Side-chain replacements in a nanobody against a NIPSNAP family protein

The target, a NIPSNAP family protein from Pseudomonas gingeri: MITCHVKYVIDPYQLADFEAYSRAWIRIVERLGGTHHGYFLPSEGASNIAYCLFSFASLADYESYRHIALTDPESAALVASVMEKKFILSYERSFMRPLLP

The starting nanobody: QVQLVESGGGSVQAGGSLRLSCAASGYIHSLDVMGWFRQAPGKEREGVAALRIGFGLTYYADSVKGRFTVSLDNAKNTVYLQMNSLKPEDTALYYCAASSQFRWPEEYEKLKFYWGQGTQVTVSA

Computed backbone of the complex, before any changes:
């Protein structure tokens, strides 16, 4: 099992748009065969940092997900929203080995 | 680690064309941006062209728009730079670059990059 970690730098004045984006991605990842572990939004501390974690059985399954997501209509709509509103300022993707209870 | 191996550099007369290639290997699944920088003697390294893997977002420096095209072959994890209508001012050491970070194109120089070794492009008048 492999876990994708994403660290987002977001516009703190557009948290509602980021939340809608995040909820949609939870559904998309689950529909495309992944397990979404959730988004972790600002609470106390930095007002502009968020994280998400989601997993696939293998890197091969992640690759299949990425190829399908590129042409998925719901994914395309989310990309268009980010392009228009720019509520995500930057992000970094990394892959991690999960250590779970 | 990510390793980037460039090829396709060389000498050409003004008006000519070259195609640069950069093959990525190693831990490549986190990569989100790939592209090209160049450095002429006595100048700072500057962004030339880049693309966001998968979502069609491309960047071109104003000096190369309409002449250069960046593209990606996902199956080979290889990014290309097609350089047409080359000018003497395009003479530089060209570097392939890749990042696991995303930023908007106007800030691509602020990304943390893995770098290739560079390939020389020389354009004679």
């Amino acid at each position: 099992m492999i876990t994708c970690h994403v660290k987002y730098v977001i516009d703190p004045y557009q948290l509602a748009d980021f939340e809608a984006y995040s909820r949609a991605w939870i559904r998309i990842v689950e529909r495309l065969g992944g397990t979404h572990h959730g988004y972790f939004l600002p609470s106390e501390g930095a007002s502009n940092i968020a994280y998400c974690l989601f997993s696939f059985a293998s890197l091969a399954d992640y690759e299949s997900y990425r190829h399908i997501a590129l042409t998925d209509p719901e994914s395309a709509a989310l990309v268009a929203s980010v392009m228009e509103k720019k509520f995500i300022l930057s992000y970094e993707r990394s892959f991690m080995r999960p250590l779970l209870p | 680690q990510v390793q980037l191996v460039e090829s396709g550099g060389g000498s050409v007369q003004a008006g000519g064309s070259l195609r640069l290639s950069c093959a990525a290997s190693g831990y490549i699944h986190s990569l989100d941006v790939m592209g090209w920088f160049r450095q002429a003697p006595g100048k700072e390294r500057e962004g030339v062209a880049a693309l966001r893997i998968g979502f069609g977002l491309t960047y071109y420096a104003d000096s190369v728009k309409g002449r250069f095209t960046v593209s990606l072959d996902n199956a080979k994890n290889t990014v290309y730079l097609q350089m047409n209508s080359l000018k003497p001012e395009d003479t530089a050491l060209y570097y392939c670059a890749a990042s696991s970070q995303f930023r908007w194109p106007e800030e691509y120089e602020k990304l943390k990059f893995y770098w290739g070794q560079g390939t020389q492009v020389t354009v004679s008048a």

The site spans helices and a stretch of strand on the target. At the outset, the binder's CDR3 runs alongside target residues Tyr91 to Arg93 and reaches Val82, Met83 and Lys86. CDR1 meets the target's Leu59, Glu63, Tyr91, Arg93 and Phe95, and CDR2 its Leu70, Val79, Met83 and Tyr91. Both chains are numbered sequentially, without antibody conventions.

All structures, and all verdicts on binding, come from computation rather than measurement. Each mutant is made from, and compared with, the best design so far, called the incumbent.

Mutant 1. Under Trp104→Tyr in CDR3, the predicted affinity moves upward. Tryptophan packs against the target's Val82, Met83, Lys86 and Leu89 and hydrogen-bonds to the Ile88 backbone. Tyrosine keeps all this, adding packing on Ile88 and a hydrogen bond to the Val82 backbone, so the slimmer ring probably fits better. Other contacts shift too, with binder Glu106 gaining a salt bridge to target Lys86. This mutant becomes the incumbent.

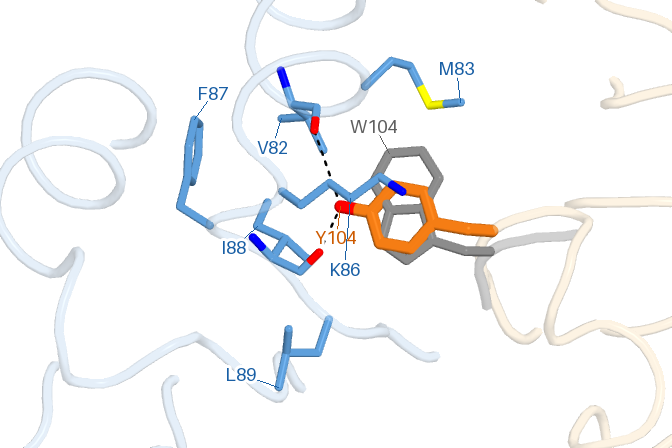
Trp104→Tyr, with the old side chain in gray, the new one in orange, and target residues including Val82, Lys86 and Ile88 in blue. Here and below, any dashes link polar atoms that lie close in one sampled model; the text follows the consensus of the predictions, so the two can differ.

Mutant 2. Consider Tyr104→Leu, which is predicted to worsen binding greatly. Leucine touches only the target's Lys86, losing the other packing and both hydrogen bonds. The position seems to need the reach and polar group that tyrosine and tryptophan share. Tyr104 stays.

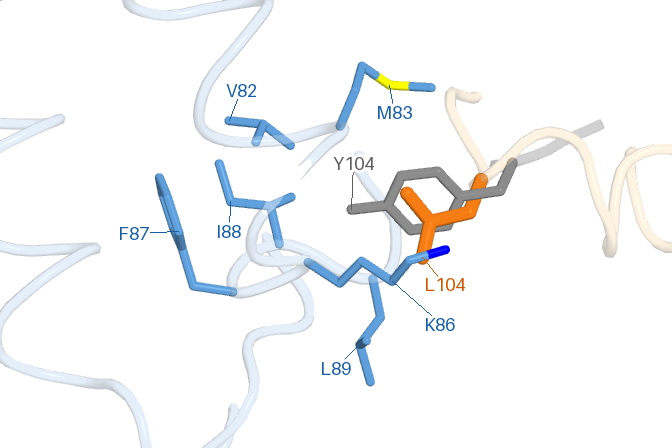
Tyr104→Leu beside target Val82, Met83, Lys86 and Ile88.

Mutant 3. The Leu57→Gln form of the binder is expected to grip the target about as tightly. In CDR2, leucine only grazes the target's Val79, whereas glutamine rests against Met83. The position appears peripheral, and leucine is retained.

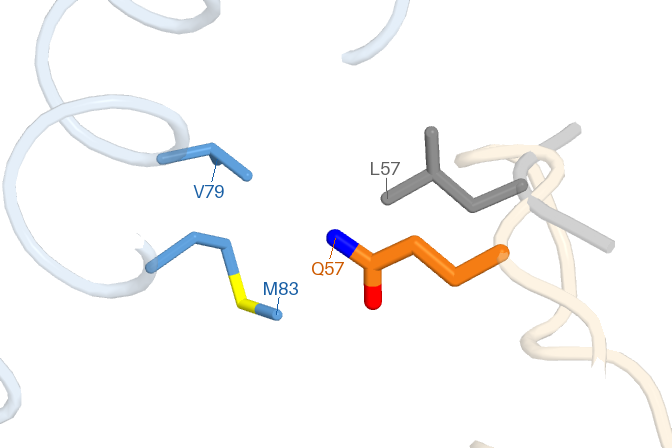
Leu57→Gln near target Val79 and Met83.

Mutant 4. What is modeled here is Phe102→Tyr in CDR3, and it appears to impair binding severely. Phenylalanine packs against the target's Met83, Ser90 and Tyr91, while its backbone hydrogen-bonds to that of Tyr91. Tyrosine keeps only the Tyr91 contacts. Its hydroxyl may be poorly accommodated in these largely nonpolar surroundings, displacing the ring. The replacement is dropped.

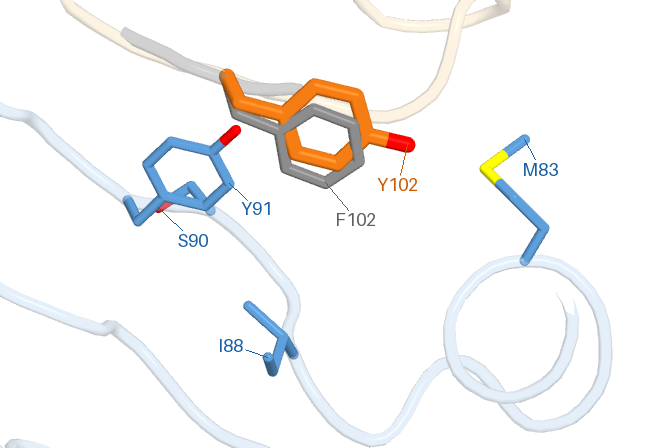
Phe102→Tyr among target Met83, Ile88, Ser90 and Tyr91.

Mutant 5. With Phe102→Val in place, the target is predicted to be engaged far worse than by the incumbent. No reliable bound arrangement emerges, so there are no new contacts to inspect. Valine is presumably too short to span the target's Met83 and Tyr91 as the ring does. Phe102 stays.

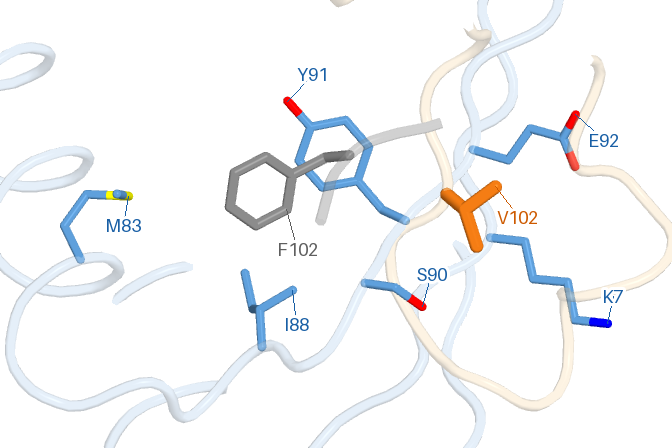
Phe102→Val, laid onto the incumbent's pose, near target Met83, Ser90 and Tyr91.

Mutant 6. Given Ser30→Glu in CDR1, the binder is computed to bind much less readily. Both side chains lie against the target's Phe95, so the contacts do not explain the loss. A longer, charged group may be costly beside that ring. Serine is retained.

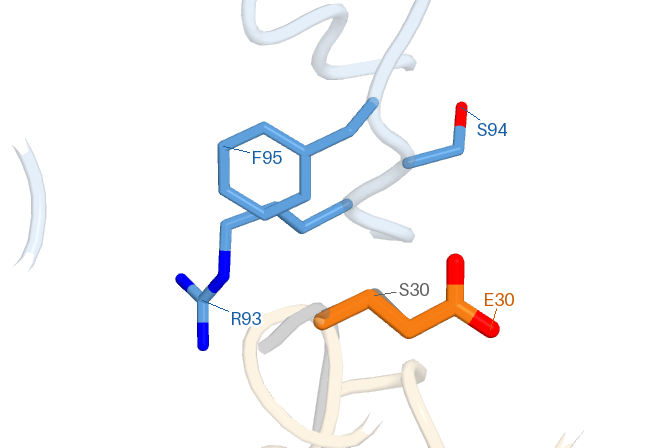
Ser30→Glu beside target Arg93, Ser94 and Phe95.

Mutant 7. Under Ile53→Leu in CDR2, the predicted affinity hardly moves. Either residue hydrogen-bonds to the target's Arg66 through its own backbone, a contact that should depend little on how the side chain branches. The incumbent stands.

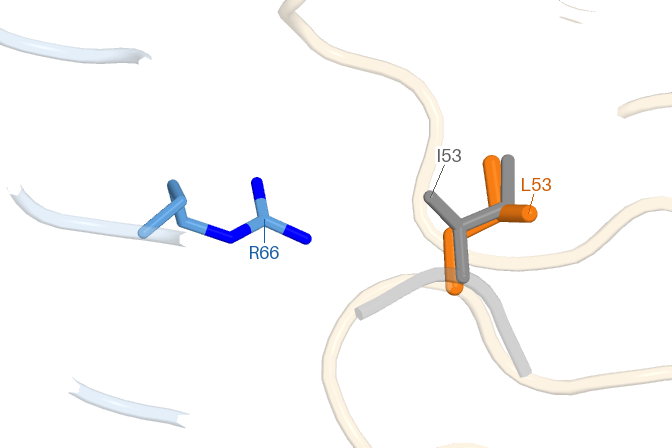
Ile53→Leu next to target Arg66.

Mutant 8. Consider Ser100→Arg in CDR3, which is expected to weaken binding sharply. Serine hydrogen-bonds to the target's Glu92 and pairs backbone to backbone with Arg93. The mutant cannot be placed on the target with confidence. Although arginine could in principle pair with Glu92, its bulk, or its charge beside Arg93, may disrupt this close approach. Ser100 stays.

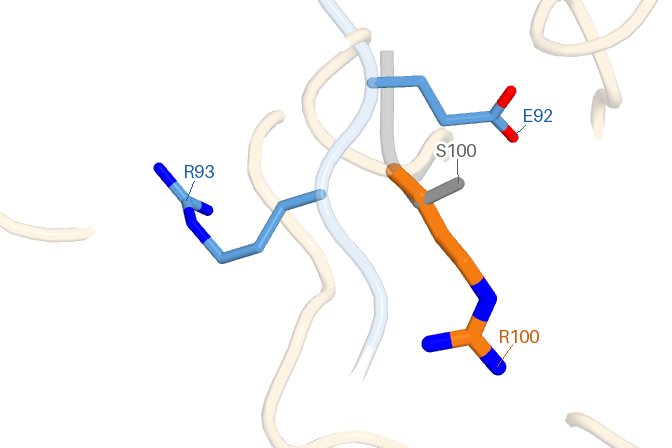
Ser100→Arg, laid onto the incumbent's pose, beside target Glu92 and Arg93.

Mutant 9. The Asp32→Glu form is predicted to hold the target about as tightly. This CDR1 aspartate forms salt bridges with the target's Arg66 and Arg93, and both packs against and hydrogen-bonds to Tyr91. Glutamate reproduces every contact, suggesting room for an extra methylene. With no gain, aspartate is kept.

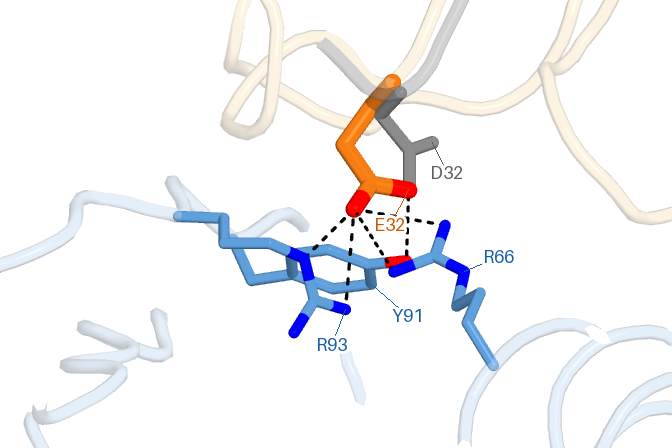
Asp32→Glu among target Arg66, Tyr91 and Arg93.

Mutant 10. The replacement modeled here is Asp32→Asn, and it appears to impair binding. Asparagine still packs on the target's Tyr91 and hydrogen-bonds to Arg93, but the salt bridges and the Tyr91 hydrogen bond vanish, as does the bond from binder Ile53 to target Arg66. Since the shape scarcely changes, the missing charge is the likely cause. Asp32 stays.

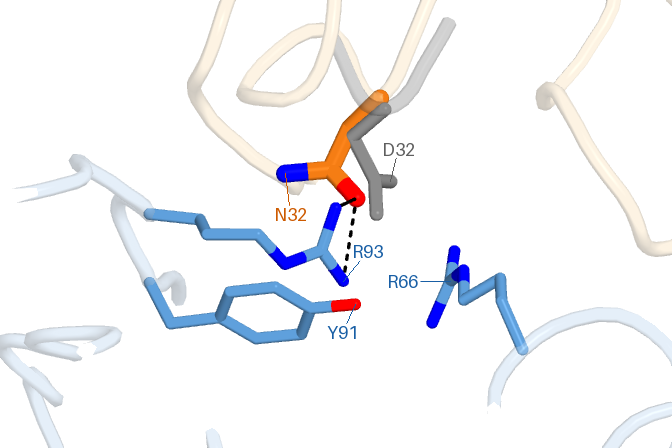
Asp32→Asn among target Arg66, Tyr91 and Arg93.

Mutant 11. With Gly54→Met in CDR2, the target is expected to be engaged better than by the incumbent. Glycine barely reaches the target's Arg66 and Leu70. Methionine packs against Trp25, Tyr65 and Arg66, its flexible, nonpolar chain apparently filling unused space. Binder Ile53 loses its bond to target Arg66, but the binder's framework residue Asn74 now hydrogen-bonds to that arginine and touches target His67. This mutant becomes the incumbent.

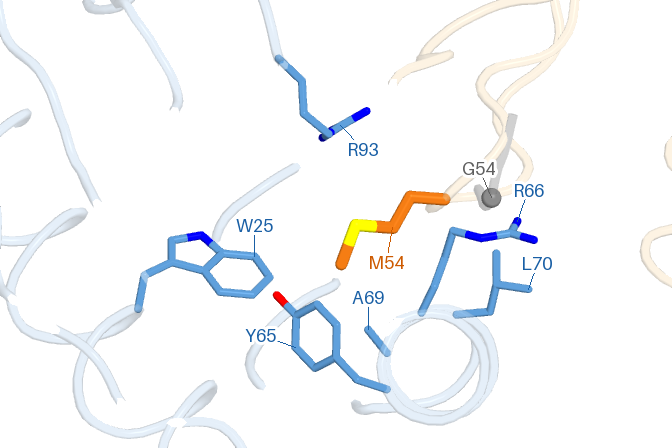
Gly54→Met beside target Trp25, Tyr65, Arg66 and Leu70.

Mutant 12. Carrying Ser30→Gly, the binder is predicted to bind less readily. In this incumbent, serine packs on the target's Phe95 and hydrogen-bonds through its backbone to Arg93, whereas glycine merely brushes both. Binder Leu31 also loses its bond to target Arg93, and binder Asn74 loses its contacts. Glycine may loosen the loop. Serine is retained.

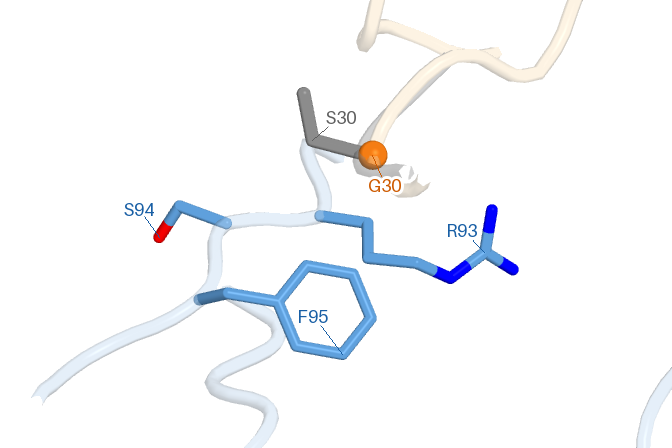
Ser30→Gly beside target Arg93, Ser94 and Phe95.

Mutant 13. Under Phe55→Leu in CDR2, the predicted affinity moves downward. Phenylalanine lies against the target's Trp25 and Val79, while leucine reaches only Val79. Neighboring binder Met54 also slips off target Tyr65, so the ring may help hold this part of the loop in place. Phe55 stays.

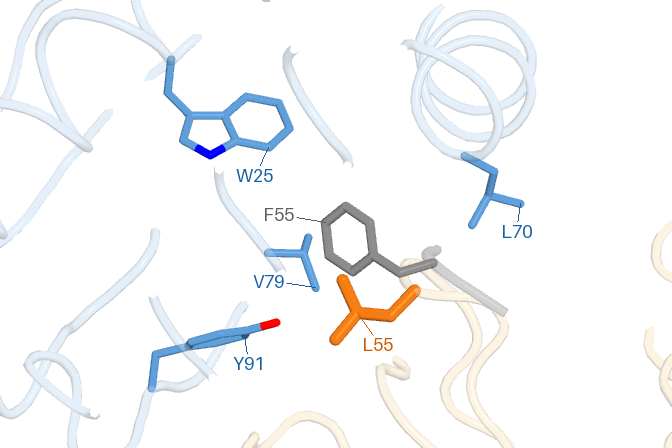
Phe55→Leu near target Trp25, Leu70 and Val79.

Mutant 14. Consider Asp32→Phe, which is computed to worsen binding greatly. The ring packs on the target's Tyr91 but cannot supply aspartate's hydrogen bond to it or the salt bridge to Arg93. Binder Ser30 and Arg52 lose their hydrogen bonds to target Arg93 and Tyr91, respectively. Nonpolar bulk seems to upset a polar network, and the replacement is dropped.

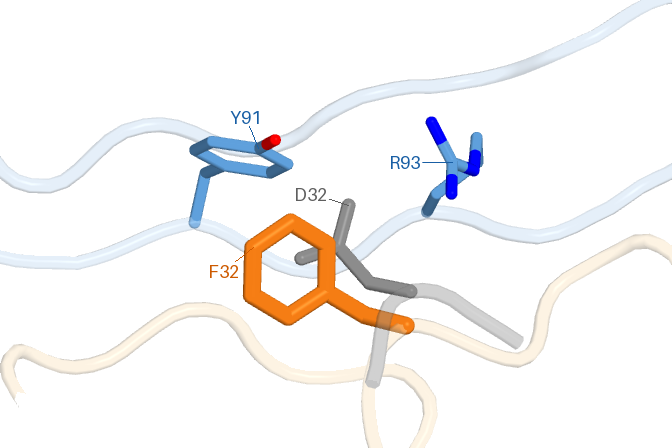
Asp32→Phe beside target Tyr91 and Arg93.

Mutant 15. The Phe55→Trp form is expected to grip the target about as tightly. Tryptophan keeps the contact with the target's Val79 and gives up Trp25, just as leucine does. Losing Trp25 therefore seems insufficient to explain leucine's result, and having an aromatic ring may matter more. The incumbent stands.

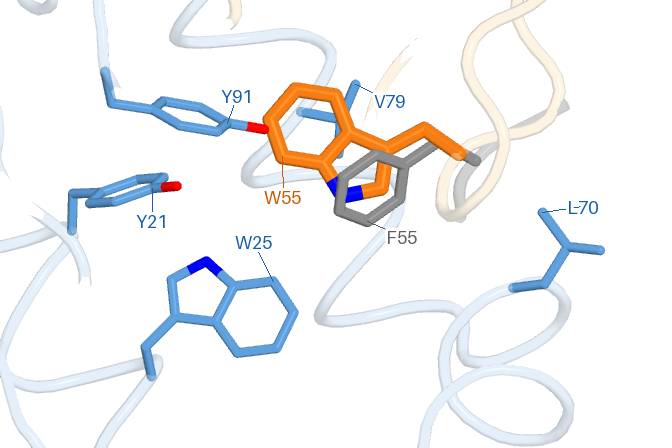
Phe55→Trp near target Tyr21, Trp25 and Val79.

Mutant 16. What is modeled in this case is Phe102→Trp, and it appears to enhance binding. Tryptophan preserves the packing on the target's Met83, Ser90 and Tyr91 and the backbone pairing with Tyr91. It loses a contact with target Ile88, while binder Tyr104 loses its hydrogen bond to target Val82 and binder Glu106 its salt bridge. These changes do not explain the gain, though the broader ring may cover the same surface more fully. This mutant becomes the incumbent.

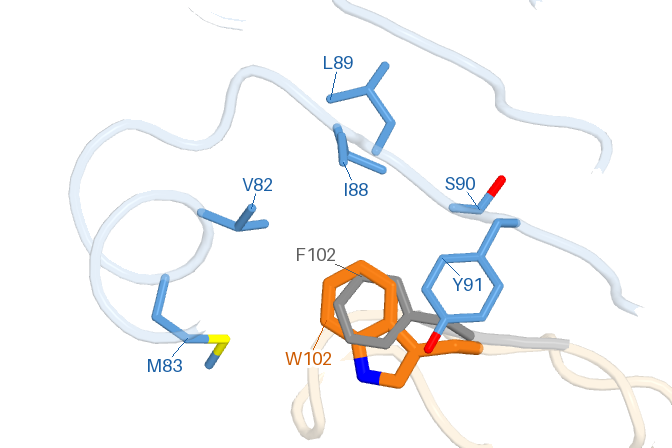
Phe102→Trp among target Met83, Ile88, Ser90 and Tyr91.

Mutant 17. With Phe55→Tyr in place, the target is predicted to be engaged about as well as by the incumbent. Tyrosine keeps the target's Val79 and loses Trp25, again suggesting that several aromatic rings serve here. Phenylalanine is retained.

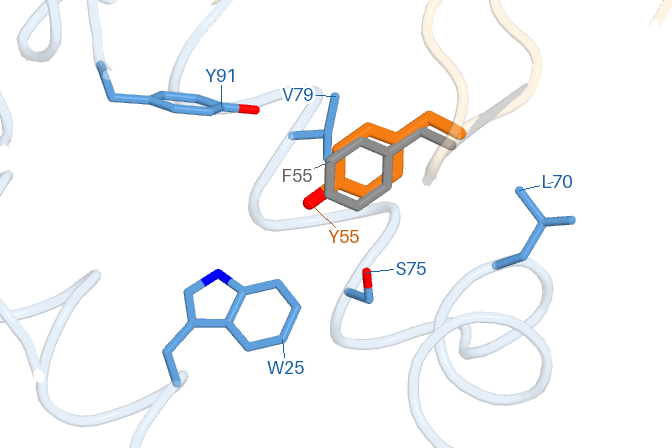
Phe55→Tyr near target Trp25, Ser75 and Val79.

Mutant 18. Given Ile53→Leu, now alongside Met54 and Trp102, the binder is expected to bind much as before. Both isomers only graze the target's Arg66 and Leu70, so the exchange probably has little to act on. Ile53 stays.

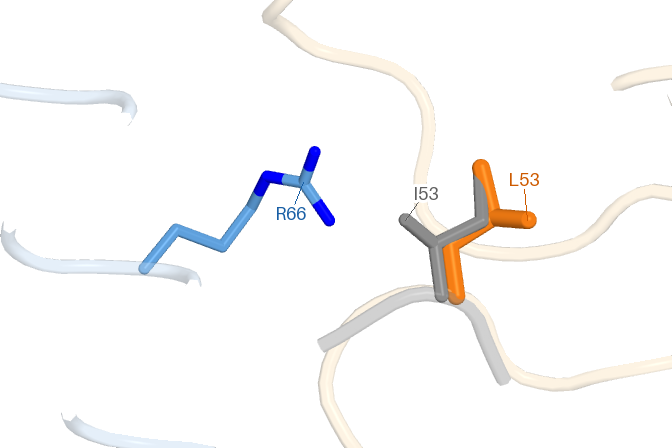
Ile53→Leu next to target Arg66.

The best design carries Trp104→Tyr, Gly54→Met and Phe102→Trp, and is predicted to bind far better than the starting nanobody, with a confidently modeled interface.

Its sequence: QVQLVESGGGSVQAGGSLRLSCAASGYIHSLDVMGWFRQAPGKEREGVAALRIMFGLTYYADSVKGRFTVSLDNAKNTVYLQMNSLKPEDTALYYCAASSQWRYPEEYEKLKFYWGQGTQVTVSA

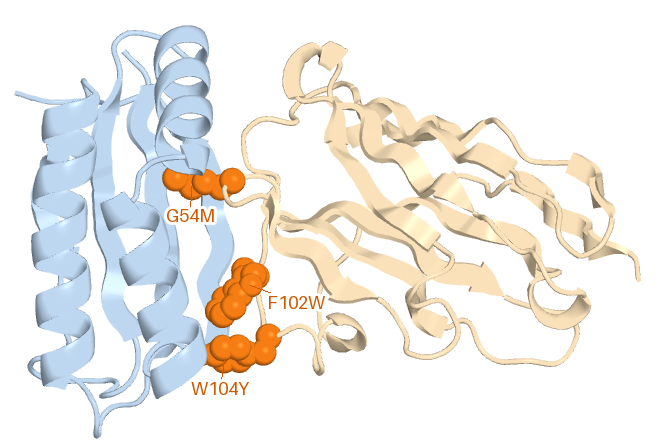
The whole final complex, with the target in pale blue, the binder in pale orange, and the side chains that differ from the start as orange spheres.

Against this target, the predictions favor a CDR3 that pairs with the strand at Tyr91 and Arg93 and supplies two aromatic side chains. Binder position 102 does best with tryptophan, then phenylalanine, against the target's Met83, Ser90 and Tyr91. Position 104 does best with tyrosine, which packs around the target's Met83 and Lys86 and hydrogen-bonds to the Ile88 backbone. They also favor a carboxylate at binder position 32, facing target Tyr91 and Arg93, and the small serines at 30 and 100. In CDR2, they favor methionine at 54, reaching the target's Trp25, Tyr65 and Arg66, and an aromatic ring at 55, over target Val79. Binder positions 53 and 57 tolerate the replacements tried.

The choices predicted to weaken binding are an uncharged residue at 32, glutamate or glycine at 30, arginine at 100, tyrosine at 102, and a smaller aliphatic side chain in place of the ring at 55, 102 or 104.